# Side-chain swaps in a nanobody against a Sphingobium PilZ protein

The target is a PilZ domain-containing protein from Sphingobium.

Target sequence: MTQEAPRIAPDMPRQRRETARDLVDFPTSIERGDTRLDVRLIDVSARGFHARCSDARFVRGEAVSVWLPQCGLVQARVMWGLRGCFGAQFMVPIDARTYPDILATLRGPAPANKAQGALPD

Starting nanobody (the binder), numbered sequentially along its chain: QVQLQESGGGLVQAGGSLRLSCAASGITSDNFFWAWYRQTPGKQRERIAIIYLGGITEYVDSVKGRFTISRDDAKNTMYLQMNSLIPEDTAVYYCNLVIYGDDWAEEFWGRGTQVTVSS

Predicted structure:
């Protein structure tokens, strides 16, 4: 252990709990209350995601649902919001066995939105 | 602690080109993205280009095909190549940096650099 002297106790202000993130570029939608908003996922993990949106602002603590392949609408909570982007955590983490398939779809060819009227449910 | 320094603004004739740079010091995380904003008097500041980790970019329609945003992470520097400039591009251009993690984000701004396109 060649690190600097350990800094324990309640004042560990630099402790890193960052989830490993997978970069994506996936257009999808968010539901907030009765409003549907178009967003683009910029990274994901089994625990959450970061997204950009051009017109909306989100505040910490808001509940949203994001549409994900295979899962449909997945409930999440906004953890931070800035102009045009936000980060959120899933209420229930995505199952580790299912996550790789979801990620592969998020990174695959453009989604098959053959017609705008063919929305999932 | 994070500081942004813009350069490359100035006066240019219509049809000309400029390259803006923004250098950052004090970045302590690998998770960040950059944007260029511009503002004309009497209007709200407009985000015109953004570049994410992994190099994905977006532009507003008014600059698509003429402006190119890029980043050099080894130098912690962002660029905006502006070609085919028109008088409507005259504005103060601001560097914007967002550093983020799972449950936090911080936003930083440069002081702005004036670009003036003469007809």
């Amino acid at each position: 252990m060649t690190q600097e002297a350990p800094r324990i106790a309640p004042d560990m202000p630099r402790q890193r709990r960052e989830t490993a993130r997978d970069l994506v570029d996936f257009p999808t939608s968010i539901e907030r209350g009765d409003t549907r908003l178009d967003v683009r996922l910029i990274d994901v993990s089994a625990r959450g995601f970061h997204a950009r949106c051009s017109d909306a602002r989100f505040v910490r603590g808001e509940a949203v649902s994001v549409w994900l392949p295979q899962c449909g609408l997945v409930q999440a909570r906004v953890m931070w919001g800035l102009r045009g982007c936000f980060g959120a955590q899933f209420m229930v983490p995505i199952d580790a066995r299912t996550y790789p398939d979801i990620l592969a779809t998020l990174r695959g060819p453009a989604p098959a939105n053959k017609a705008q009227g063919a929305l999932p449910d | 602690q994070v500081q942004l320094q813009e350069s490359g603004g100035g006066l240019v004739q219509a049809g000309g080109s400029l390259r803006l740079s923004c250098a950052a010091s004090g970045i302590t995380s690998d998770n960040f993205f950059w944007a260029w904003y511009r503002q004309t008097p009497g209007k709200q500041r407009e985000r015109i280009a953004i570049i994410y980790l992994g190099g994905i970019t977006e532009y507003v329609d008014s600059v698509k095909g003429r402006f190119t945003i890029s980043r050099d992470d080894a130098k912690n520097t962002m660029y905006l190549q502006m070609n085919s400039l028109i008088p409507e591009d005259t504005a103060v251009y601001y560097c914007n940096l967002v550093i983020y993690g799972d449950d936090w984000a911080e936003e930083f701004w440069g002081r702005g650099t004036q670009v003036t396109v003469s007809s």

Nothing here is measured in a lab: the structures are predicted, and each outcome comes from a computed score for the interface.

## 1. What does A105->L do in CDR3?

In the starting binder, A105 rests against the target's W80.

Result: The calculation favors the swap, and this variant becomes the best design so far. L105 reaches the target's L82 as well as W80, probably covering that hydrophobic patch more fully than alanine can. The binder also shifts: its N31, F33 and Y52 meet the target's R21, L82 and C85 respectively, while its D102 loses packing against E18 and hydrogen bonding to T19.

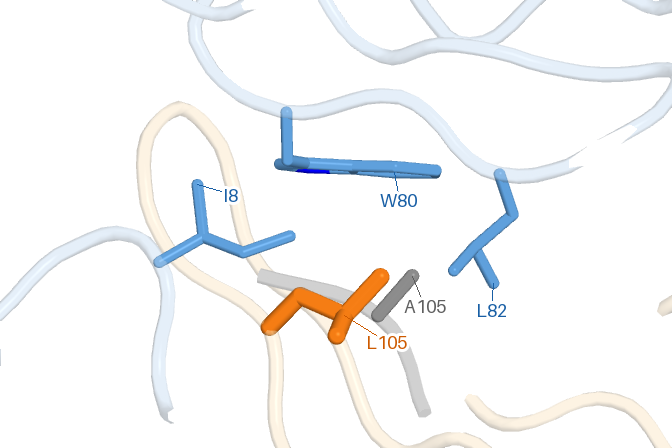
A105->L beside the target's I8, W80 and L82, with the old side chain gray, the new one orange and target residues blue. Here and below, any dashes link polar atoms that lie close in one sampled model; the text counts only contacts that most of the models share.

## 2. How does E107->N fare?

The binder's E107, in CDR3, only grazes the target's L82.

Result: The score is essentially level, so glutamate stays. N107 makes the same faint contact, suggesting that the charge here matters little.

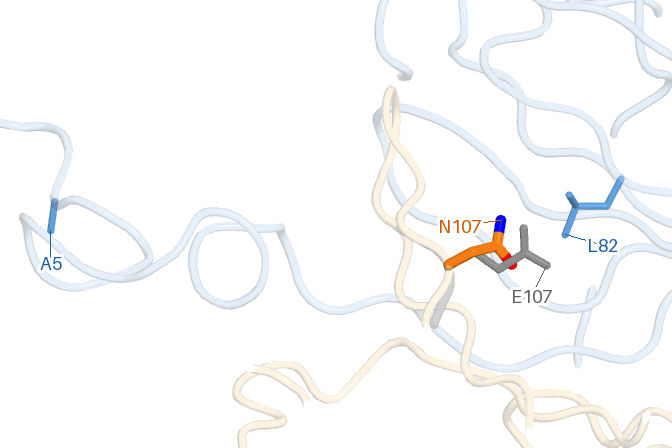
E107->N with the target's A5 and L82.

## 3. What happens with S29->T?

S29, in the binder's CDR1, brushes the target's R17 and E18.

Result: The calculation has no real preference, and serine is kept. Threonine, larger by a methyl group, leans on the target's R16 instead, apparently trading one peripheral contact for another.

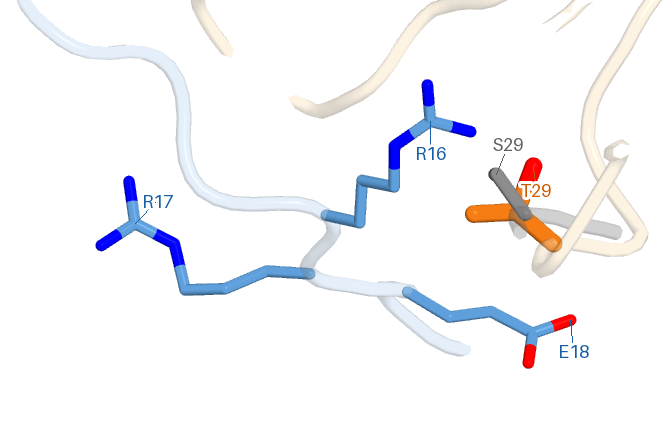
S29->T with the target's R16, R17 and E18.

## 4. How does I56->Y compare?

In CDR2, the binder's I56 lies against the target's D25 and R52.

Result: The modelled interaction holds steady, and isoleucine remains. Y56 keeps both neighbors and hydrogen-bonds to D25, while the binder's Y52 bonds to the target's G84 backbone. Such bonds may simply replace ones made with water.

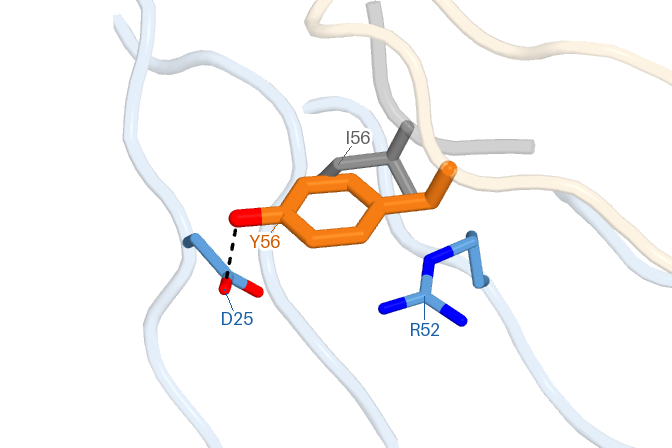
I56->Y with the target's D25 and R52.

## 5. What is the effect of D102->N?

The binder's D102, in CDR3, forms a salt bridge with the target's R21 and a hydrogen bond with its S45.

Result: This variant is superior by the score and becomes the best design so far. N102 gives up those contacts, but packs against the target's R47 and makes a backbone hydrogen bond with E18. A neutral amide of similar size plausibly lets the loop settle beside the acidic E18 without repulsion.

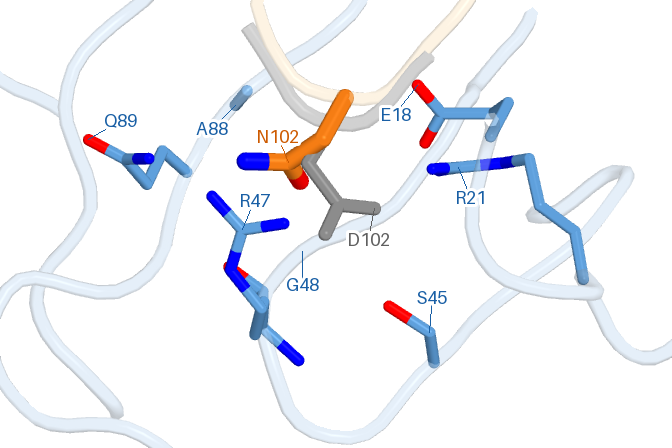
D102->N among the target's E18, R21, S45 and R47.

## 6. What comes of F32->Y?

The binder's F32 belongs to CDR1 and has no consistent contact with the target.

Result: The score hardly moves, so phenylalanine stays. Y32 finds no lasting partner either, which likely leaves its hydroxyl nothing to contribute.

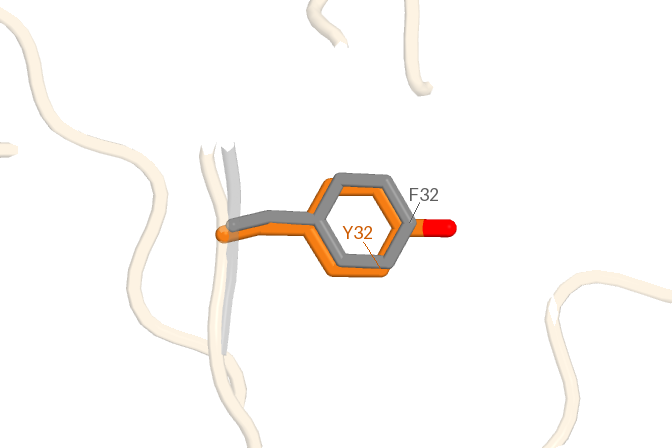
F32->Y, with no target residue near enough to draw.

## 7. Where does Y100->L lead?

In CDR3, the binder's Y100 hydrogen-bonds to the target's D43 and H50, and packs against H50 and W80.

Result: The modelled interaction gets far weaker, and the swap is dropped. The prediction no longer places the binder with confidence, so no new contacts can be trusted. Leucine lacks both the flat ring and the hydroxyl, which together probably anchor the loop, though this variant cannot separate their roles.

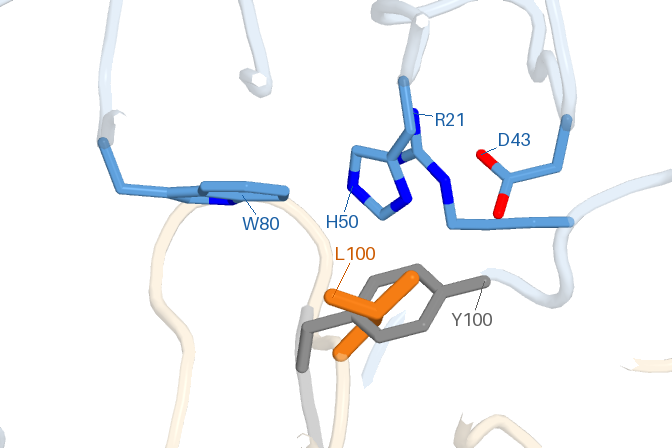
Y100->L with the target's R21, D43, H50 and W80.

## 8. What does G54->V do in CDR2?

The binder's G54 has no side chain and only skims the target's L23.

Result: The two designs are about even by the score, and glycine is retained. V54 nestles against the target's L23 and I42. There seems to be room for a small side chain, but no reward for adding it.

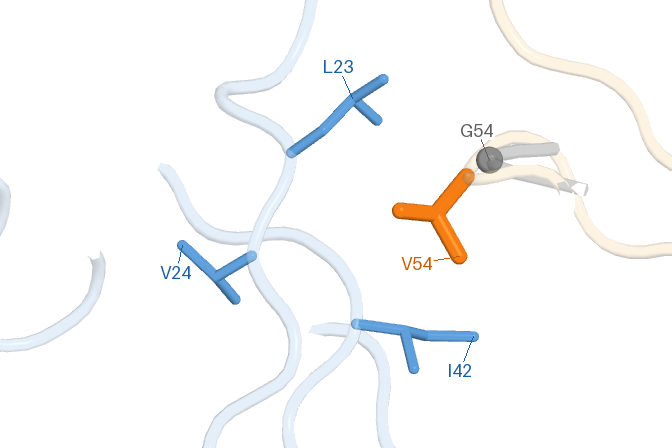
G54->V with the target's L23, V24 and I42.

## 9. How does N102->Y fare?

The binder's N102 rests on the target's R47 and has a backbone hydrogen bond with E18.

Result: The calculation strongly disfavors this variant, so asparagine stays. Y102 keeps those contacts, adds packing against the target's E18, R21 and S45, and hydrogen-bonds to S45. The contacts do not explain the drop, though a bulky ring may strain a turn suited to a compact residue.

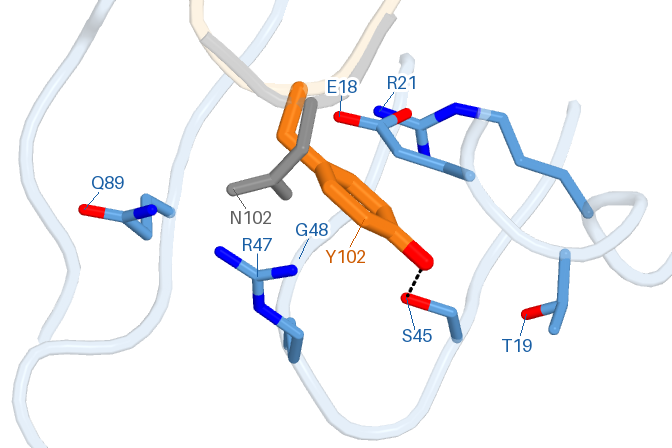
N102->Y among the target's E18, R21, S45 and R47.

## 10. What happens with L53->R?

In CDR2, the binder's L53 packs against the target's L23.

Result: The modelled interaction gets stronger, making this the best design so far. R53 still lies along L23, and adds a salt bridge with the target's D43 and a hydrogen bond to its R21 backbone. Arginine's carbon stem likely stands in for leucine while its charged tip reaches new partners, outweighing the binder's loss of packing between E58 and the target's R52.

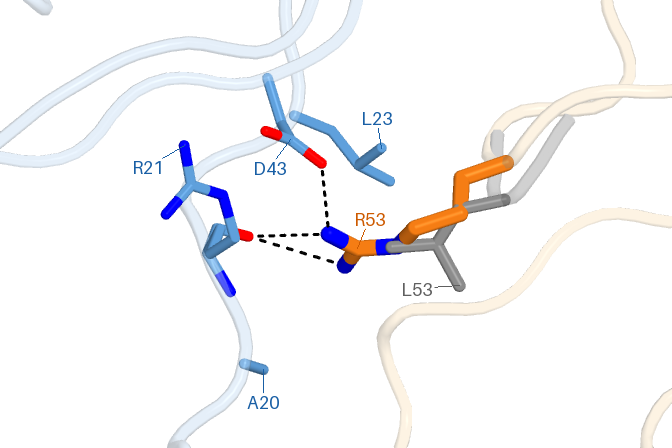
L53->R with the target's A20, R21, L23 and D43.

## 11. How does E107->Q compare?

The binder's E107 still has just a glancing contact with the target's L82.

Result: Neither version is favored, and glutamate remains. Q107 grazes L82 too. Elsewhere, the binder's Y100 meets the target's R21 and its N102 bonds to the G48 backbone, without evident benefit. As with asparagine, removing this charge seems unimportant.

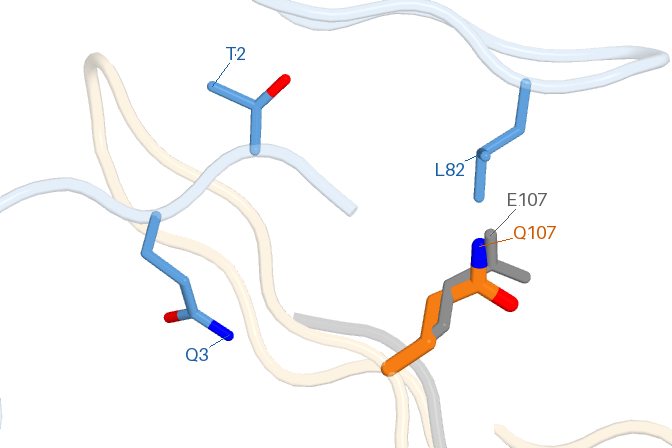
E107->Q with the target's T2, Q3 and L82.

## 12. What is the effect of E106->D?

The binder's E106, in CDR3, leans against the target's helical R14.

Result: By the score this is a tie, so the swap is not carried forward. The shorter D106 forms a salt bridge with R14, perhaps worth no more than the packing it replaces.

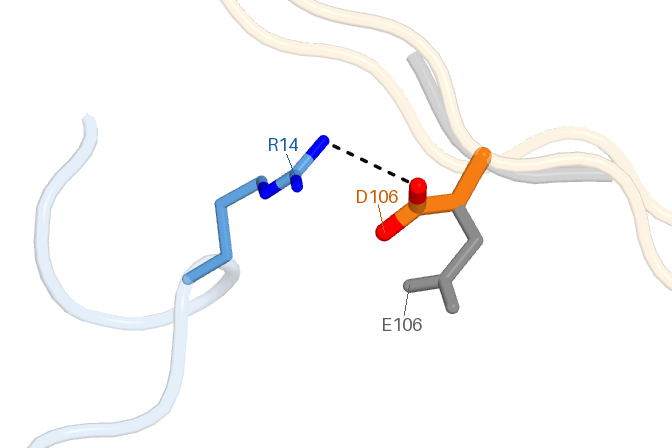
E106->D with the target's R14.

## 13. Where does D103->W lead?

In CDR3, the binder's D103 touches the target's M79 and makes a backbone hydrogen bond with R60.

Result: This variant is inferior by the score, and aspartate is kept. W103 gathers the target's I8, M12 and M79 around its ring, but the binder moves and the R60 bond disappears. The binder's N102 gains a bond to the target's R21 yet loses E18, and W104 loses its bonds to the target's E18 and W80. The large ring probably pushes the loop out of register.

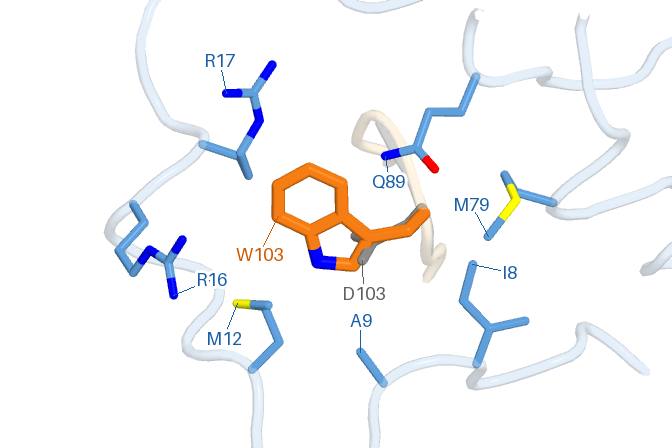
D103->W with the target's I8, M12, M79 and neighboring residues.

## 14. What comes of Y52->V?

The binder's Y52, in CDR2, spreads across the target's I42, H50, R52 and C85.

Result: The calculation disfavors valine, so tyrosine stays. V52 reaches only I42, and the binder shifts. Its I56 picks up the target's R40, but F33 leaves the target's L82, N102 leaves R47, and W104 loses its bond to E18. Valine is likely too short to span these strands and steady the pose.

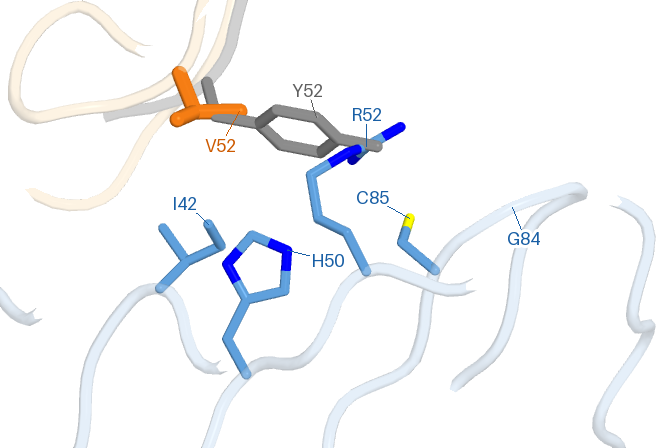
Y52->V with the target's I42, H50, R52, G84 and C85.

## 15. What happens with G54->D?

In the best design so far, the binder's G54 makes only slight contact with the target's L23.

Result: The modelled interaction is about unchanged, and glycine remains. D54 touches the target's I42 and forms a salt bridge with its R52, but sits near the like-charged D25. The binder's E58 also loses its own bridge to that arginine, so gains and costs may cancel.

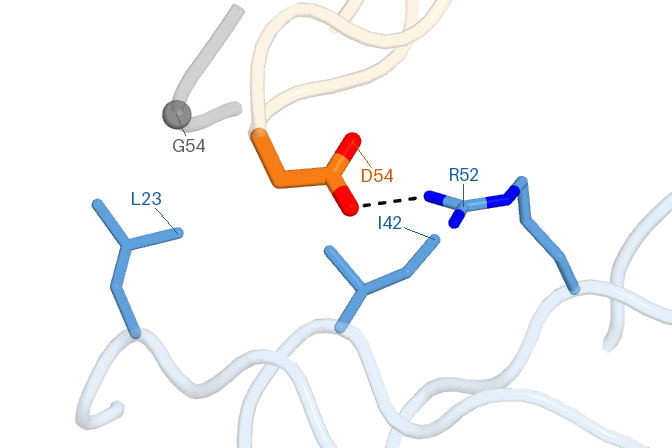
G54->D with the target's L23, I42 and R52.

## 16. How does G54->Y fare?

The starting point is again the binder's G54, just within reach of the target's L23.

Result: The modelled interaction gets weaker, and the swap is discarded. Y54 lies across the target's L23, V24 and D25 and bonds to the V24 backbone, while the binder's R53 loses its bond to the target's R21 backbone. A ring this large may disturb its neighbor in a way that valine and aspartate do not.

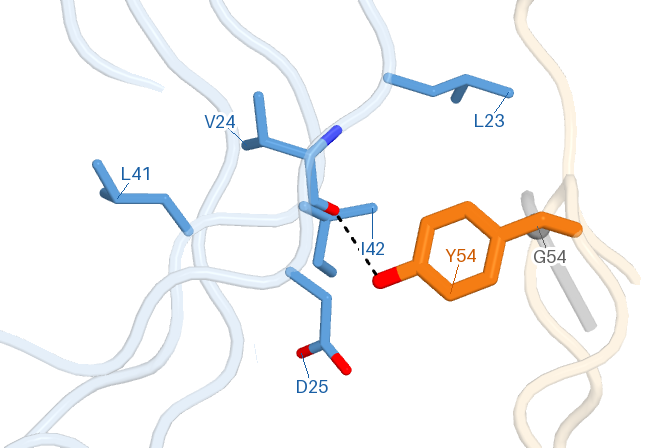
Y54 in place of G54, with the target's L23, V24, D25 and I42.

## 17. What does Y59->F do in CDR2?

The binder's Y59 makes no sustained contact with the target.

Result: The calculation rates both about equally, so tyrosine is kept. F59 also stays off the interface, which is presumably why the missing hydroxyl goes unnoticed.

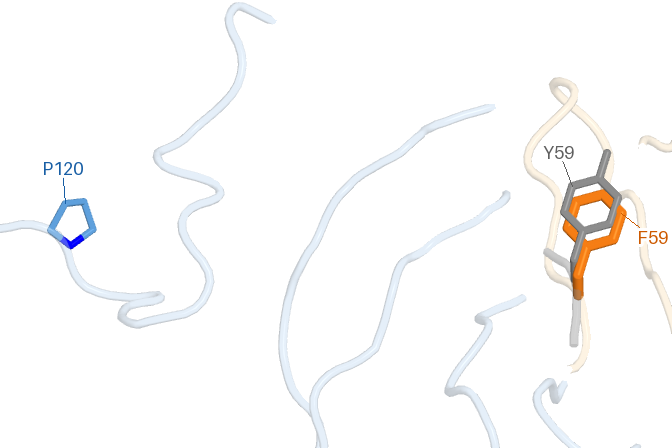
Y59->F with the target's P120.

## What does this target want from a binder?

The best design overall carries A105->L + D102->N + L53->R. It is far superior to the start by the score, and its interface is predicted with confidence.

Final sequence: QVQLQESGGGLVQAGGSLRLSCAASGITSDNFFWAWYRQTPGKQRERIAIIYRGGITEYVDSVKGRFTISRDDAKNTMYLQMNSLIPEDTAVYYCNLVIYGNDWLEEFWGRGTQVTVSS

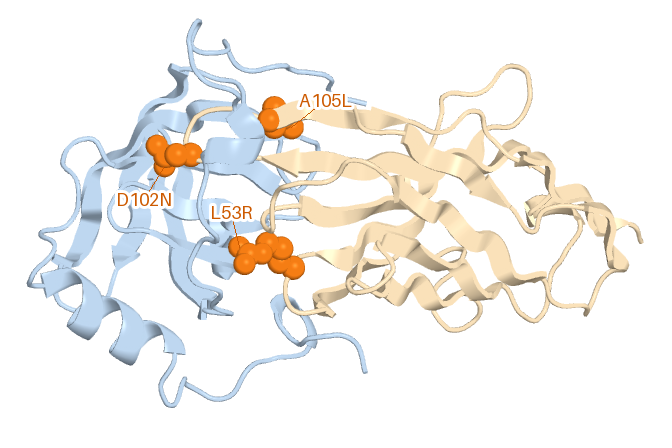
The final complex, with the target pale blue, the binder pale orange and the side chains that differ from the start as orange spheres.

The predictions favor tyrosine at binder positions 100 and 52. Y100 packs against the target's H50 and W80 and bonds to D43 and H50, while Y52 covers the strands around I42, H50 and C85. Beside them, the calculation prefers leucine at 105 for the target's W80 and L82 patch, and arginine at 53 to lie along L23 and pair with D43.

In CDR3, it favors a compact, neutral amide at 102 and keeping aspartate at 103, with the binder's G101 through W104 making backbone hydrogen bonds to the target's E18, R60 and W80. Binder positions 29, 32, 56, 59, 106 and 107 tolerate the swaps tried, and 54 accepts small side chains.

The predictions argue against smaller aliphatic residues at binder positions 52 and 100, and against large aromatics at 54, 102 and 103. Those rings all find new contacts yet weaken the modelled interaction, so judge each added contact by how the whole loop sits afterward.